The target is a TFIIS-type domain-containing protein from Pseudomonadota, and the sequence shown may be only one domain of it.

Target sequence: MKQTLSYWLDSVNVIRRVDEDWDRSMDSENWTDRAASQSIIGKPLFDFICDDVTRMYIATMLESVRVLPRTLFRPYRCDTPDFKRFMMMTVTPEDDGLVRVSHELLRTEPMAKKTSFKTVSPTEQSASAAFQSRMAILGTHFIRCSLCNRIRKVGQNDWQEADSVAVTSEAIRVVYGLCPRCMQ

Its site combines helices with neighboring strands and loops, and the binder is a helical miniprotein of 67 residues.

Starting binder sequence: SREQRFERALLRAQAAFARWARDGGTSRALARELREAFREVFRIGAFLLRRYGLDVDEVRAFLRSLR

Modelled complex:
Amino acid sequence: MKQTLSYWLDSVNVIRRVDEDWDRSMDSENWTDRAASQSIIGKPLFDFICDDVTRMYIATMLESVRVLPRTLFRPYRCDTPDFKRFMMMTVTPEDDGLVRVSHELLRTEPMAKKTSFKTVSPTEQSASAAFQSRMAILGTHFIRCSLCNRIRKVGQNDWQEADSVAVTSEAIRVVYGLCPRCMQ
Amino acid sequence: SREQRFERALLRAQAAFARWARDGGTSRALARELREAFREVFRIGAFLLRRYGLDVDEVRAFLRSLR
Repeated sequence: MKQTLSYWLDSVNVIRRVDEDWDRSMDSENWTDRAASQSIIGKPLFDFICDDVTRMYIATMLESVRVLPRTLFRPYRCDTPDFKRFMMMTVTPEDDGLVRVSHELLRTEPMAKKTSFKTVSPTEQSASAAFQSRMAILGTHFIRCSLCNRIRKVGQNDWQEADSVAVTSEAIRVVYGLCPRCMQ
Repeated sequence: SREQRFERALLRAQAAFARWARDGGTSRALARELREAFREVFRIGAFLLRRYGLDVDEVRAFLRSLR
């Protein structure tokens, strides 16, 4: 019933081991180009994290358990367009000097309406027309929290569930950050 | 907070951009207003631009292209 996925990191955050049923249980859509366990073992964890905000948060948790050995728990969200997915990340130092990271799906709730996102980011080329398009829509996009997946419209202070926003048909344009609750 | 001040300044710069664009992009007075609005954005923290899908070099290139 519950689905838990674990991997083990060495002192420099290289993946040394994964769950024995890793290849059977992973949803490939939750990992970019997800592959067999052999394709990730021996690689730094942070090669698989694209977002600097998330990377810094994870690095802090890993350093914390190495300095003061104890299990850390962090709830987070990993929503799909149709479901809110409530997750628990557990970071556990182990006797062999490895740190185990576990991700558990605790429950799902249906979205009140299908919700999808389109990330707004700078382009690699400095095209004046592309810049002007981004300027024209700047006040219409949101900031999405990387951990709790709540969103805040640019220019407003309130963080809310994405499916409560009155946007009728198009993907919500977002940039990523952390909300004050998740920064604690 | 600094981020709130930055957002307000950036939205004011967007408003100046909209006025400049609506006038056809040829008004020197509106171009001056647009440069002034972005000067405030840069004063607060140009590094925050990326949080809104903008790059510092893109903004500077655009501002240099104004008459």

At the outset, the binder covers a largely nonpolar target surface that includes Phe131, Met135 and Leu138, with charged contacts to the target's Arg134 and Arg152. Each mutant is made from, and compared with, the best design so far, called the parent sequence. All structures and binding effects here are computed and would need confirming by experiment.

## Mutant 1: V59A

Under V59A, predicted binding to the target is better. Position 59, in binder helix 4, rests against the target's Phe131 as either valine or alanine. With the smaller side chain, the binder's Phe38 also reaches Phe131, Leu54 meets target Arg134 and Glu58 meets target Ala127, although binder Gln14 loses its hydrogen bond to the target's Ala136 backbone. Trimming the valine probably lets its neighbors settle closer. V59A enters the parent sequence.

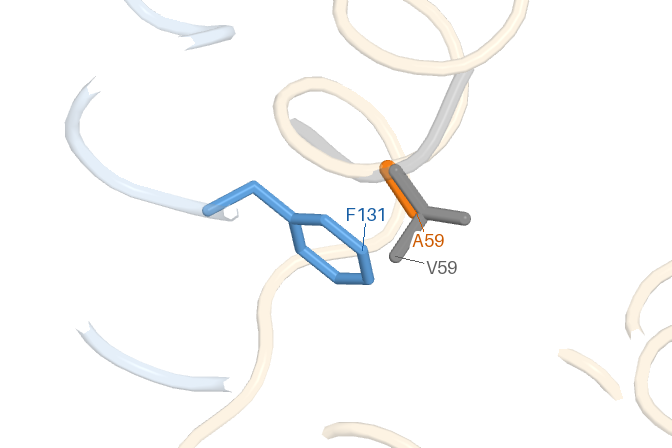
V59A beside target Phe131, with the old binder laid onto the new pose, the old side chain in gray, the new in orange and the target in blue. Here and below, any dashes link polar atoms that lie close in one sampled model; the text counts only contacts that most of the models share.

## Mutant 2: Q14A/T26G/A61R

The predicted effect of Q14A/T26G/A61R on binding, judged against the parent sequence, is a reduction. Gln14 in binder helix 1 lies against the target's Met135 and Leu138 and hydrogen bonds to their backbone, whereas alanine hardly reaches them. Arg61 in helix 4 gives up alanine's contact with target Ala127, and loop position 26 makes no lasting contact either way. Lost packing is a plausible cause, though no single edit can be blamed, and none is kept.

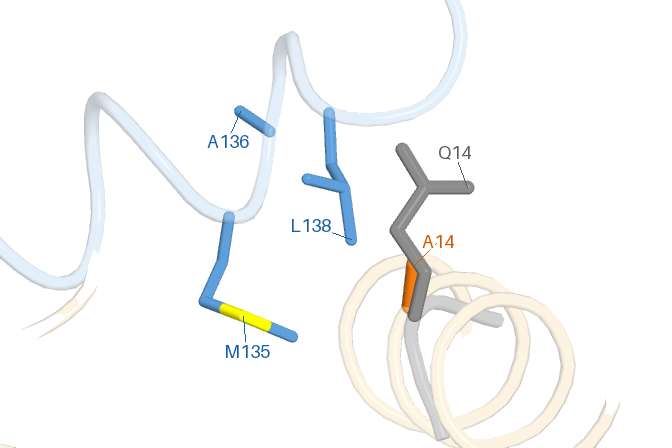
Q14A with target Met135, Ala136 and Leu138.

## Mutant 3: E7Q/L11Q/A13G

E7Q/L11Q/A13G, all in binder helix 1, is predicted to weaken binding. Neutral Gln7 loses glutamate's salt bridge to target Arg152 and its hydrogen bond to the Gly155 backbone. Gln11 touches target Gly155 in place of leucine's nonpolar partner, Val154. Position 13 only grazes the target, but glycine tends to destabilize helices. Any of these could contribute, and the parent sequence stands.

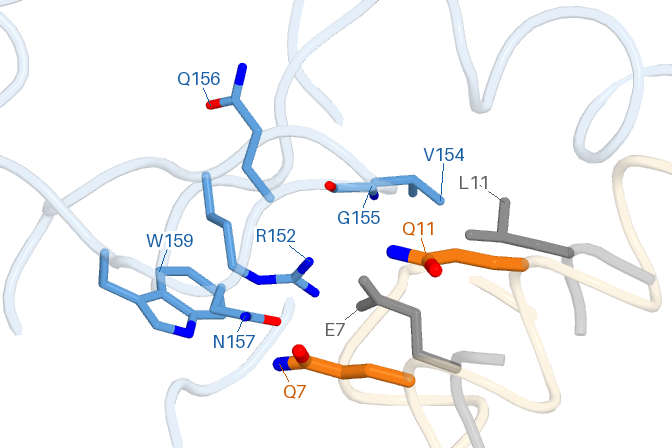
E7Q and L11Q near target Arg152, Val154 and Gly155.

## Mutant 4: L54Y

Under L54Y, predicted binding is far worse. Leu54, in the binder loop before helix 4, nestles among the target's Phe131, Arg134 and Met135. With tyrosine, no reliable complex emerges. The likely explanation is that this spot suits a compact aliphatic group and cannot accommodate a longer, rigid ring with a hydroxyl. Leucine stays.

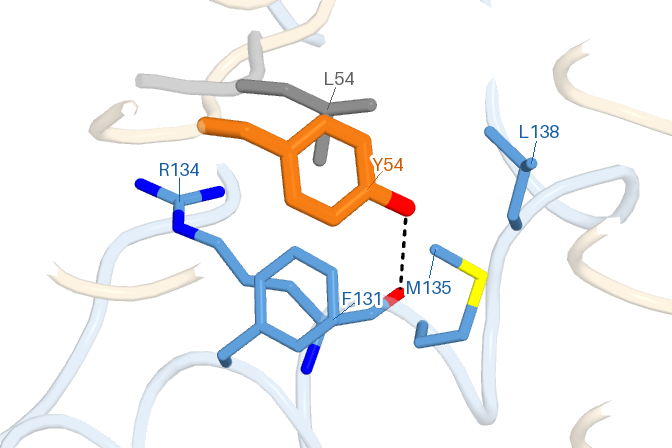
L54Y with target Phe131, Arg134, Met135 and Leu138.

## Mutant 5: E3A/A13I/R50Q

The modelled effect of E3A/A13I/R50Q is a large reduction in binding, and the binder can no longer be placed with confidence. In the parent sequence, Glu3 and Ala13 of helix 1 only brush target Pro180 and Met135, respectively, while Arg50 of helix 3 skims target Asp52 and Tyr176. Such marginal contacts do not explain the result. The edits are dropped.

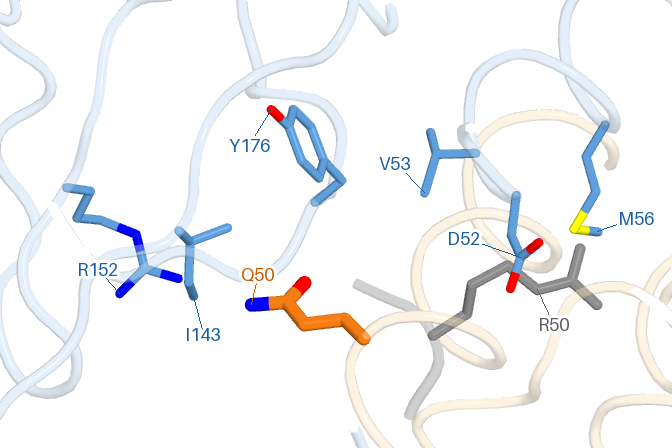
R50Q near target Asp52, Met56 and Tyr176.

## Mutant 6: Q14I

Q14I is predicted to strengthen binding greatly. Isoleucine cannot make glutamine's hydrogen bonds, but it still lies against the target's Met135 and Leu138. Elsewhere, binder Leu54 gains contact with Leu138 as Leu10 loses it, and binder Arg51 forms a backbone-to-backbone hydrogen bond with target Leu178. This greasy patch appears to prefer a substantial nonpolar side chain to an amide, consistent with the poorer showing of the mutant carrying Ala14. Q14I is carried forward.

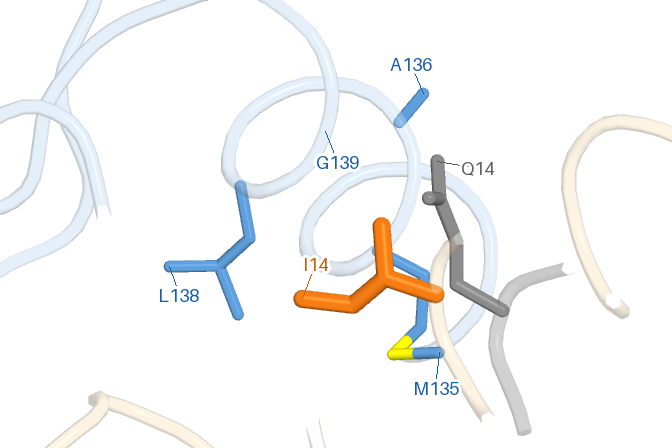
Q14I with target Met135, Ala136, Leu138 and Gly139.

## Mutant 7: R51Y

Under R51Y, computed binding is worse. Tyr51 in binder helix 3 keeps arginine's backbone hydrogen bond to target Leu178 and its contact with Met183, and adds packing against Leu178. Since contacts are only gained, they do not account for the decline. The parent sequence is unchanged.

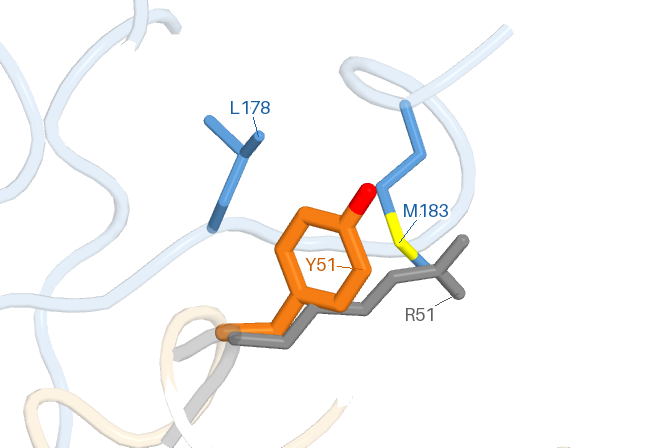
R51Y with target Leu178 and Met183.

## Mutant 8: E7P/I14P/F62Y

The effect of E7P/I14P/F62Y on predicted binding is a steep reduction, with no dependable pose. The edits remove the binder's salt bridge to target Arg152, replace the isoleucine on target Met135 and Leu138, and add a hydroxyl to the helix 4 ring that meets target Phe131 and Gln132. Proline lacks the backbone NH that a helix relies on, so distortion of helix 1 is a likely but unisolated cause. Nothing is retained.

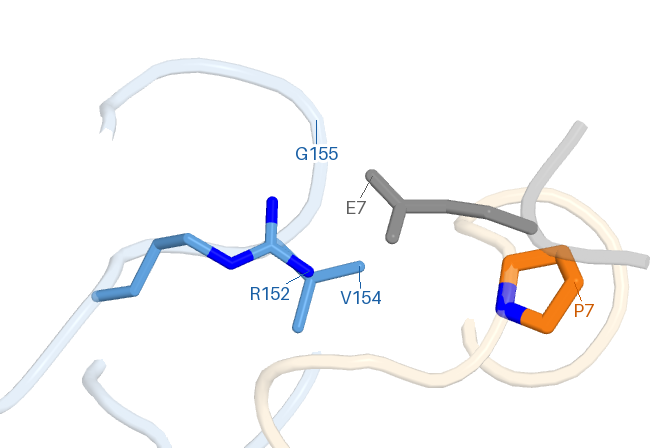
E7P near target Arg152, Val154 and Gly155, with the mutant laid onto the earlier design's pose.

## Mutant 9: Q4E/A21Q/R51Y

Q4E/A21Q/R51Y is predicted to strengthen binding. In binder helix 1, positions 4 and 21 previously had no stable partner; Glu4 now rests on target Pro180, and Gln21 lightly touches target Ala136. Tyr51 keeps the backbone hydrogen bond and lies among the target's Met56, Leu178 and Met183. Binder Glu3 also gains Pro180 and Met183, while Glu7 leaves target Val154 and Gly155 and approaches the like-charged Asp158.

Because R51Y alone fares worse in the same background, the gain needs at least one of the other edits, perhaps through a repositioning of helix 1. All three join the parent sequence.

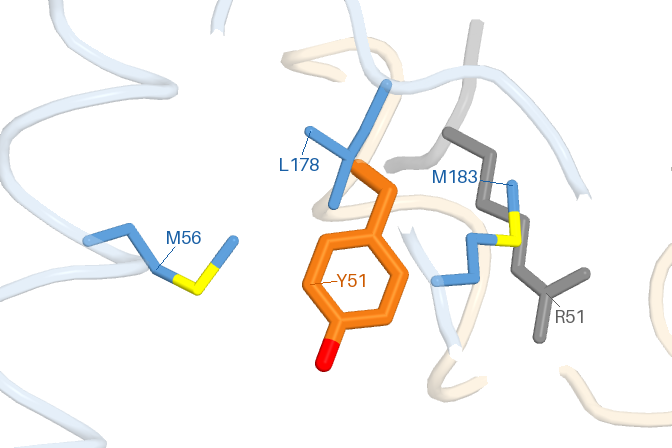
R51Y with target Met56, Leu178 and Met183.

## Mutant 10: L11F/Q21I/F62K

Under L11F/Q21I/F62K, predicted binding is much worse, and no trustworthy pose results. Binder Leu11 and Gln21 sit at the fringe of the parent interface, but Phe62 lies against the target's Phe131 and Gln132. Putting a charged lysine by that aromatic ring is the most obvious liability, although the other edits may contribute. The set is discarded.

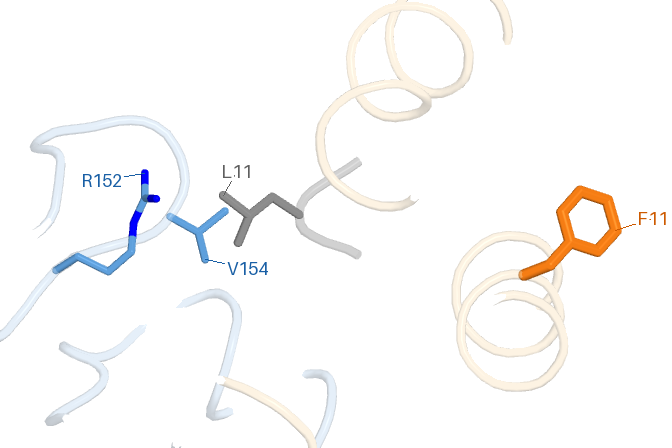
L11F near target Arg152 and Val154, with the mutant laid onto the earlier design's pose.

## Mutant 11: F47V

The computed effect of F47V on binding is roughly neutral. Neither side chain at this helix 3 position makes sustained contact with the target, which may be why the swap is tolerated, even though binder Gly53 loses its backbone hydrogen bond to target Arg134. The parent sequence keeps Phe47.

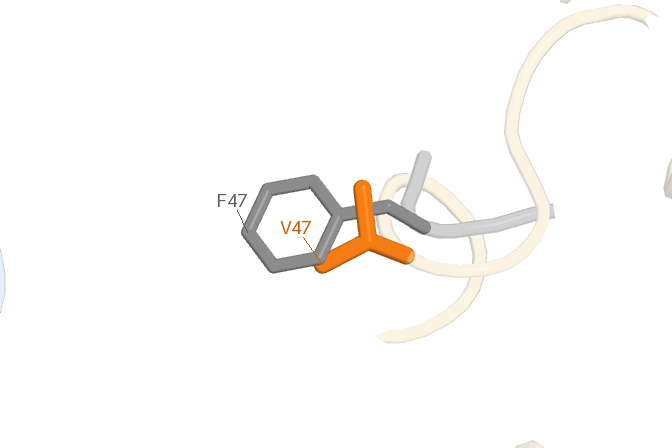
F47V, with no target residue close enough to be drawn.

## Mutant 12: A59Y

A59Y is predicted to weaken binding severely. Binder Ala59 sits directly against target Phe131, and tyrosine there leaves no credible pose. With alanine ahead of valine and tyrosine far behind, the series suggests a tight space where bulk pushes the surfaces apart. Alanine remains.

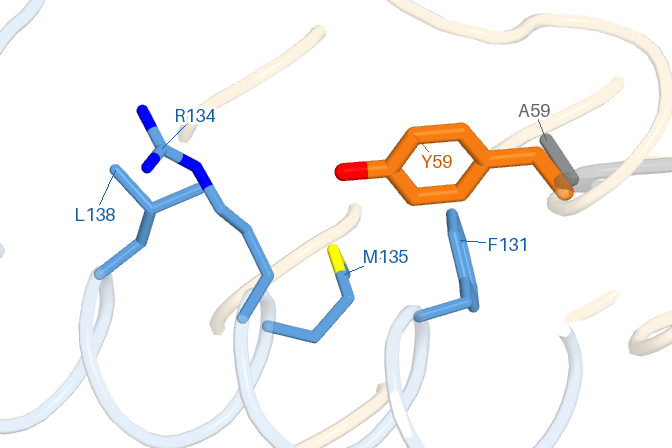
A59Y near target Phe131, Arg134, Met135 and Leu138, with the mutant laid onto the earlier design's pose.

## Mutant 13: E4W/E7L/E58M

Under E4W/E7L/E58M, modelled binding is far worse, and the binder's placement becomes uncertain. In the parent sequence, Glu4 touches target Pro180, Glu58 meets target Ala127 and Phe131, and Glu7 forms a salt bridge with target Arg152 and a hydrogen bond with Trp159. Leucine can make neither bond, which may matter, but three acidic groups are lost together. These edits are not kept.

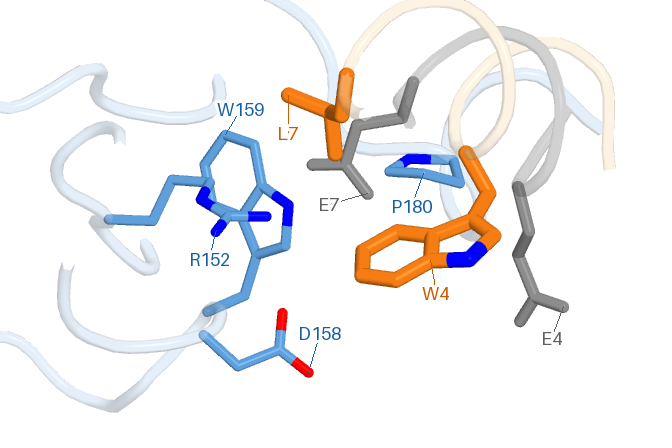
E7L and E4W near target Arg152, Asp158, Trp159 and Pro180, with the mutant laid onto the earlier design's pose.

## Mutant 14: A18L

The predicted effect of A18L on binding is about neutral. Ala18 in binder helix 1 has no consistent partner, whereas leucine reaches the target's Gly139 and Thr140, and binder Trp20 picks up target Gln132. These additions may be too peripheral to help. The parent sequence keeps alanine.

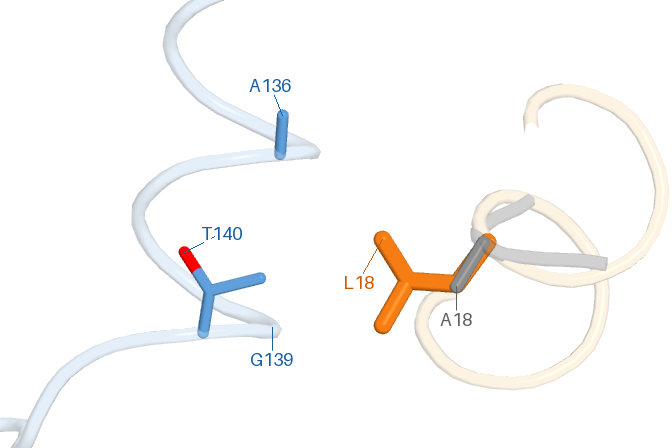
A18L with target Ala136, Gly139 and Thr140.

## Mutant 15: E7Y/R50A/G53E

E7Y/R50A/G53E is predicted to leave binding about the same. Binder Tyr7 gives up the salt bridge but hydrogen bonds to target Arg152 and Trp159, and avoids the like charge of Asp158. Ala50 touches target Met56, as arginine did. In the binder loop, Glu53 trades glycine's backbone hydrogen bond to target Arg134 for a salt bridge, at the price of nearing target Asp52. Binder Ile14 also loses target Met135 and Val154. Gains and losses may cancel, and the parent sequence stands.

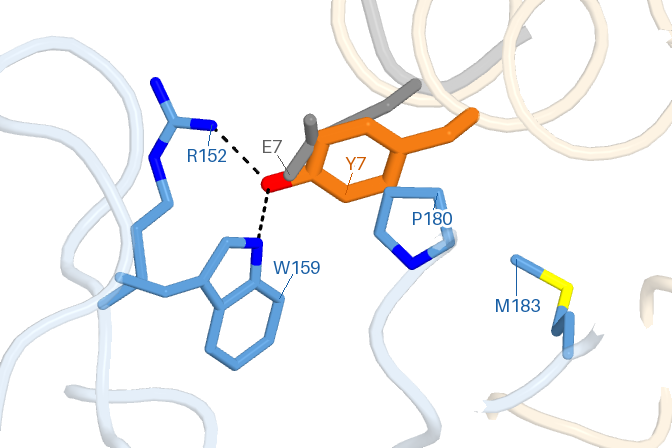
E7Y with target Arg152, Trp159, Pro180 and Met183.

## Mutant 16: S1E/F38E/G53Y

Under S1E/F38E/G53Y, predicted binding is far worse, without a convincing pose. Binder Ser1 only skims target Gln184, but Phe38 in helix 2 covers target Phe131 and Met135, where a carboxylate would be poorly suited. Tyr53 also adds bulk to the loop that hydrogen bonds to target Arg134. The contributions cannot be separated, and the edits are dropped.

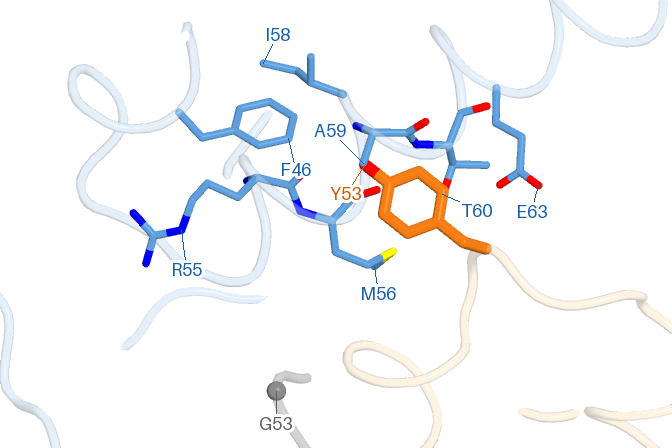
G53Y near target Phe46, Arg55 and Met56, with the mutant laid onto the earlier design's pose.

## The design and its interface

The best design overall is mutant 9, which carries Q4E/Q14I/A21Q/R51Y/V59A relative to the start. It is predicted to bind far better than the starting binder, with a confidently modelled interface.

Final binder sequence: SREERFERALLRAIAAFARWQRDGGTSRALARELREAFREVFRIGAFLLRYYGLDVDEARAFLRSLR

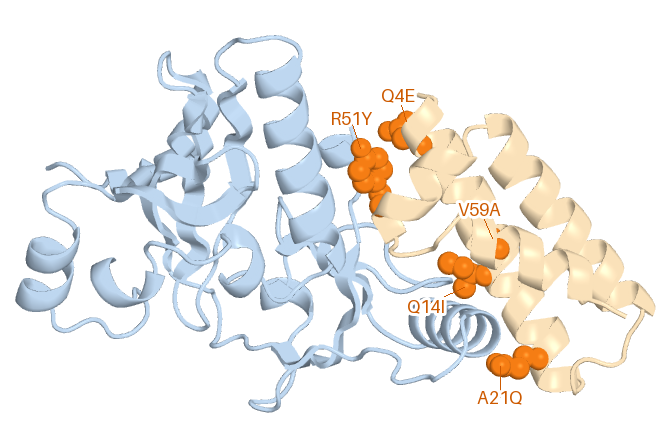
The whole final complex, with the target in pale blue, the binder in pale orange and side chains that differ from the start as orange spheres.

The predictions favor close nonpolar coverage of the target's Phe131, Met135 and Leu138. The clearest binder preferences are isoleucine at 14, leucine at 54 and a small residue at 59, with Phe17, Phe38 and Phe62 completing the cover. Binder Tyr51 and Tyr52 extend the interface to target Met183, although Tyr51 is favored only alongside Q4E/A21Q. Position 7 appears to suit a side chain that can bond to both target Arg152 and Trp159, such as glutamate or possibly tyrosine.

The predictions argue against tyrosine at binder positions 54 and 59. Less certainly, since the evidence comes from combined edits, they disfavor charges at 38 and 62 and prolines in helix 1. Extra contacts alone, as with Leu18, need not improve predicted binding.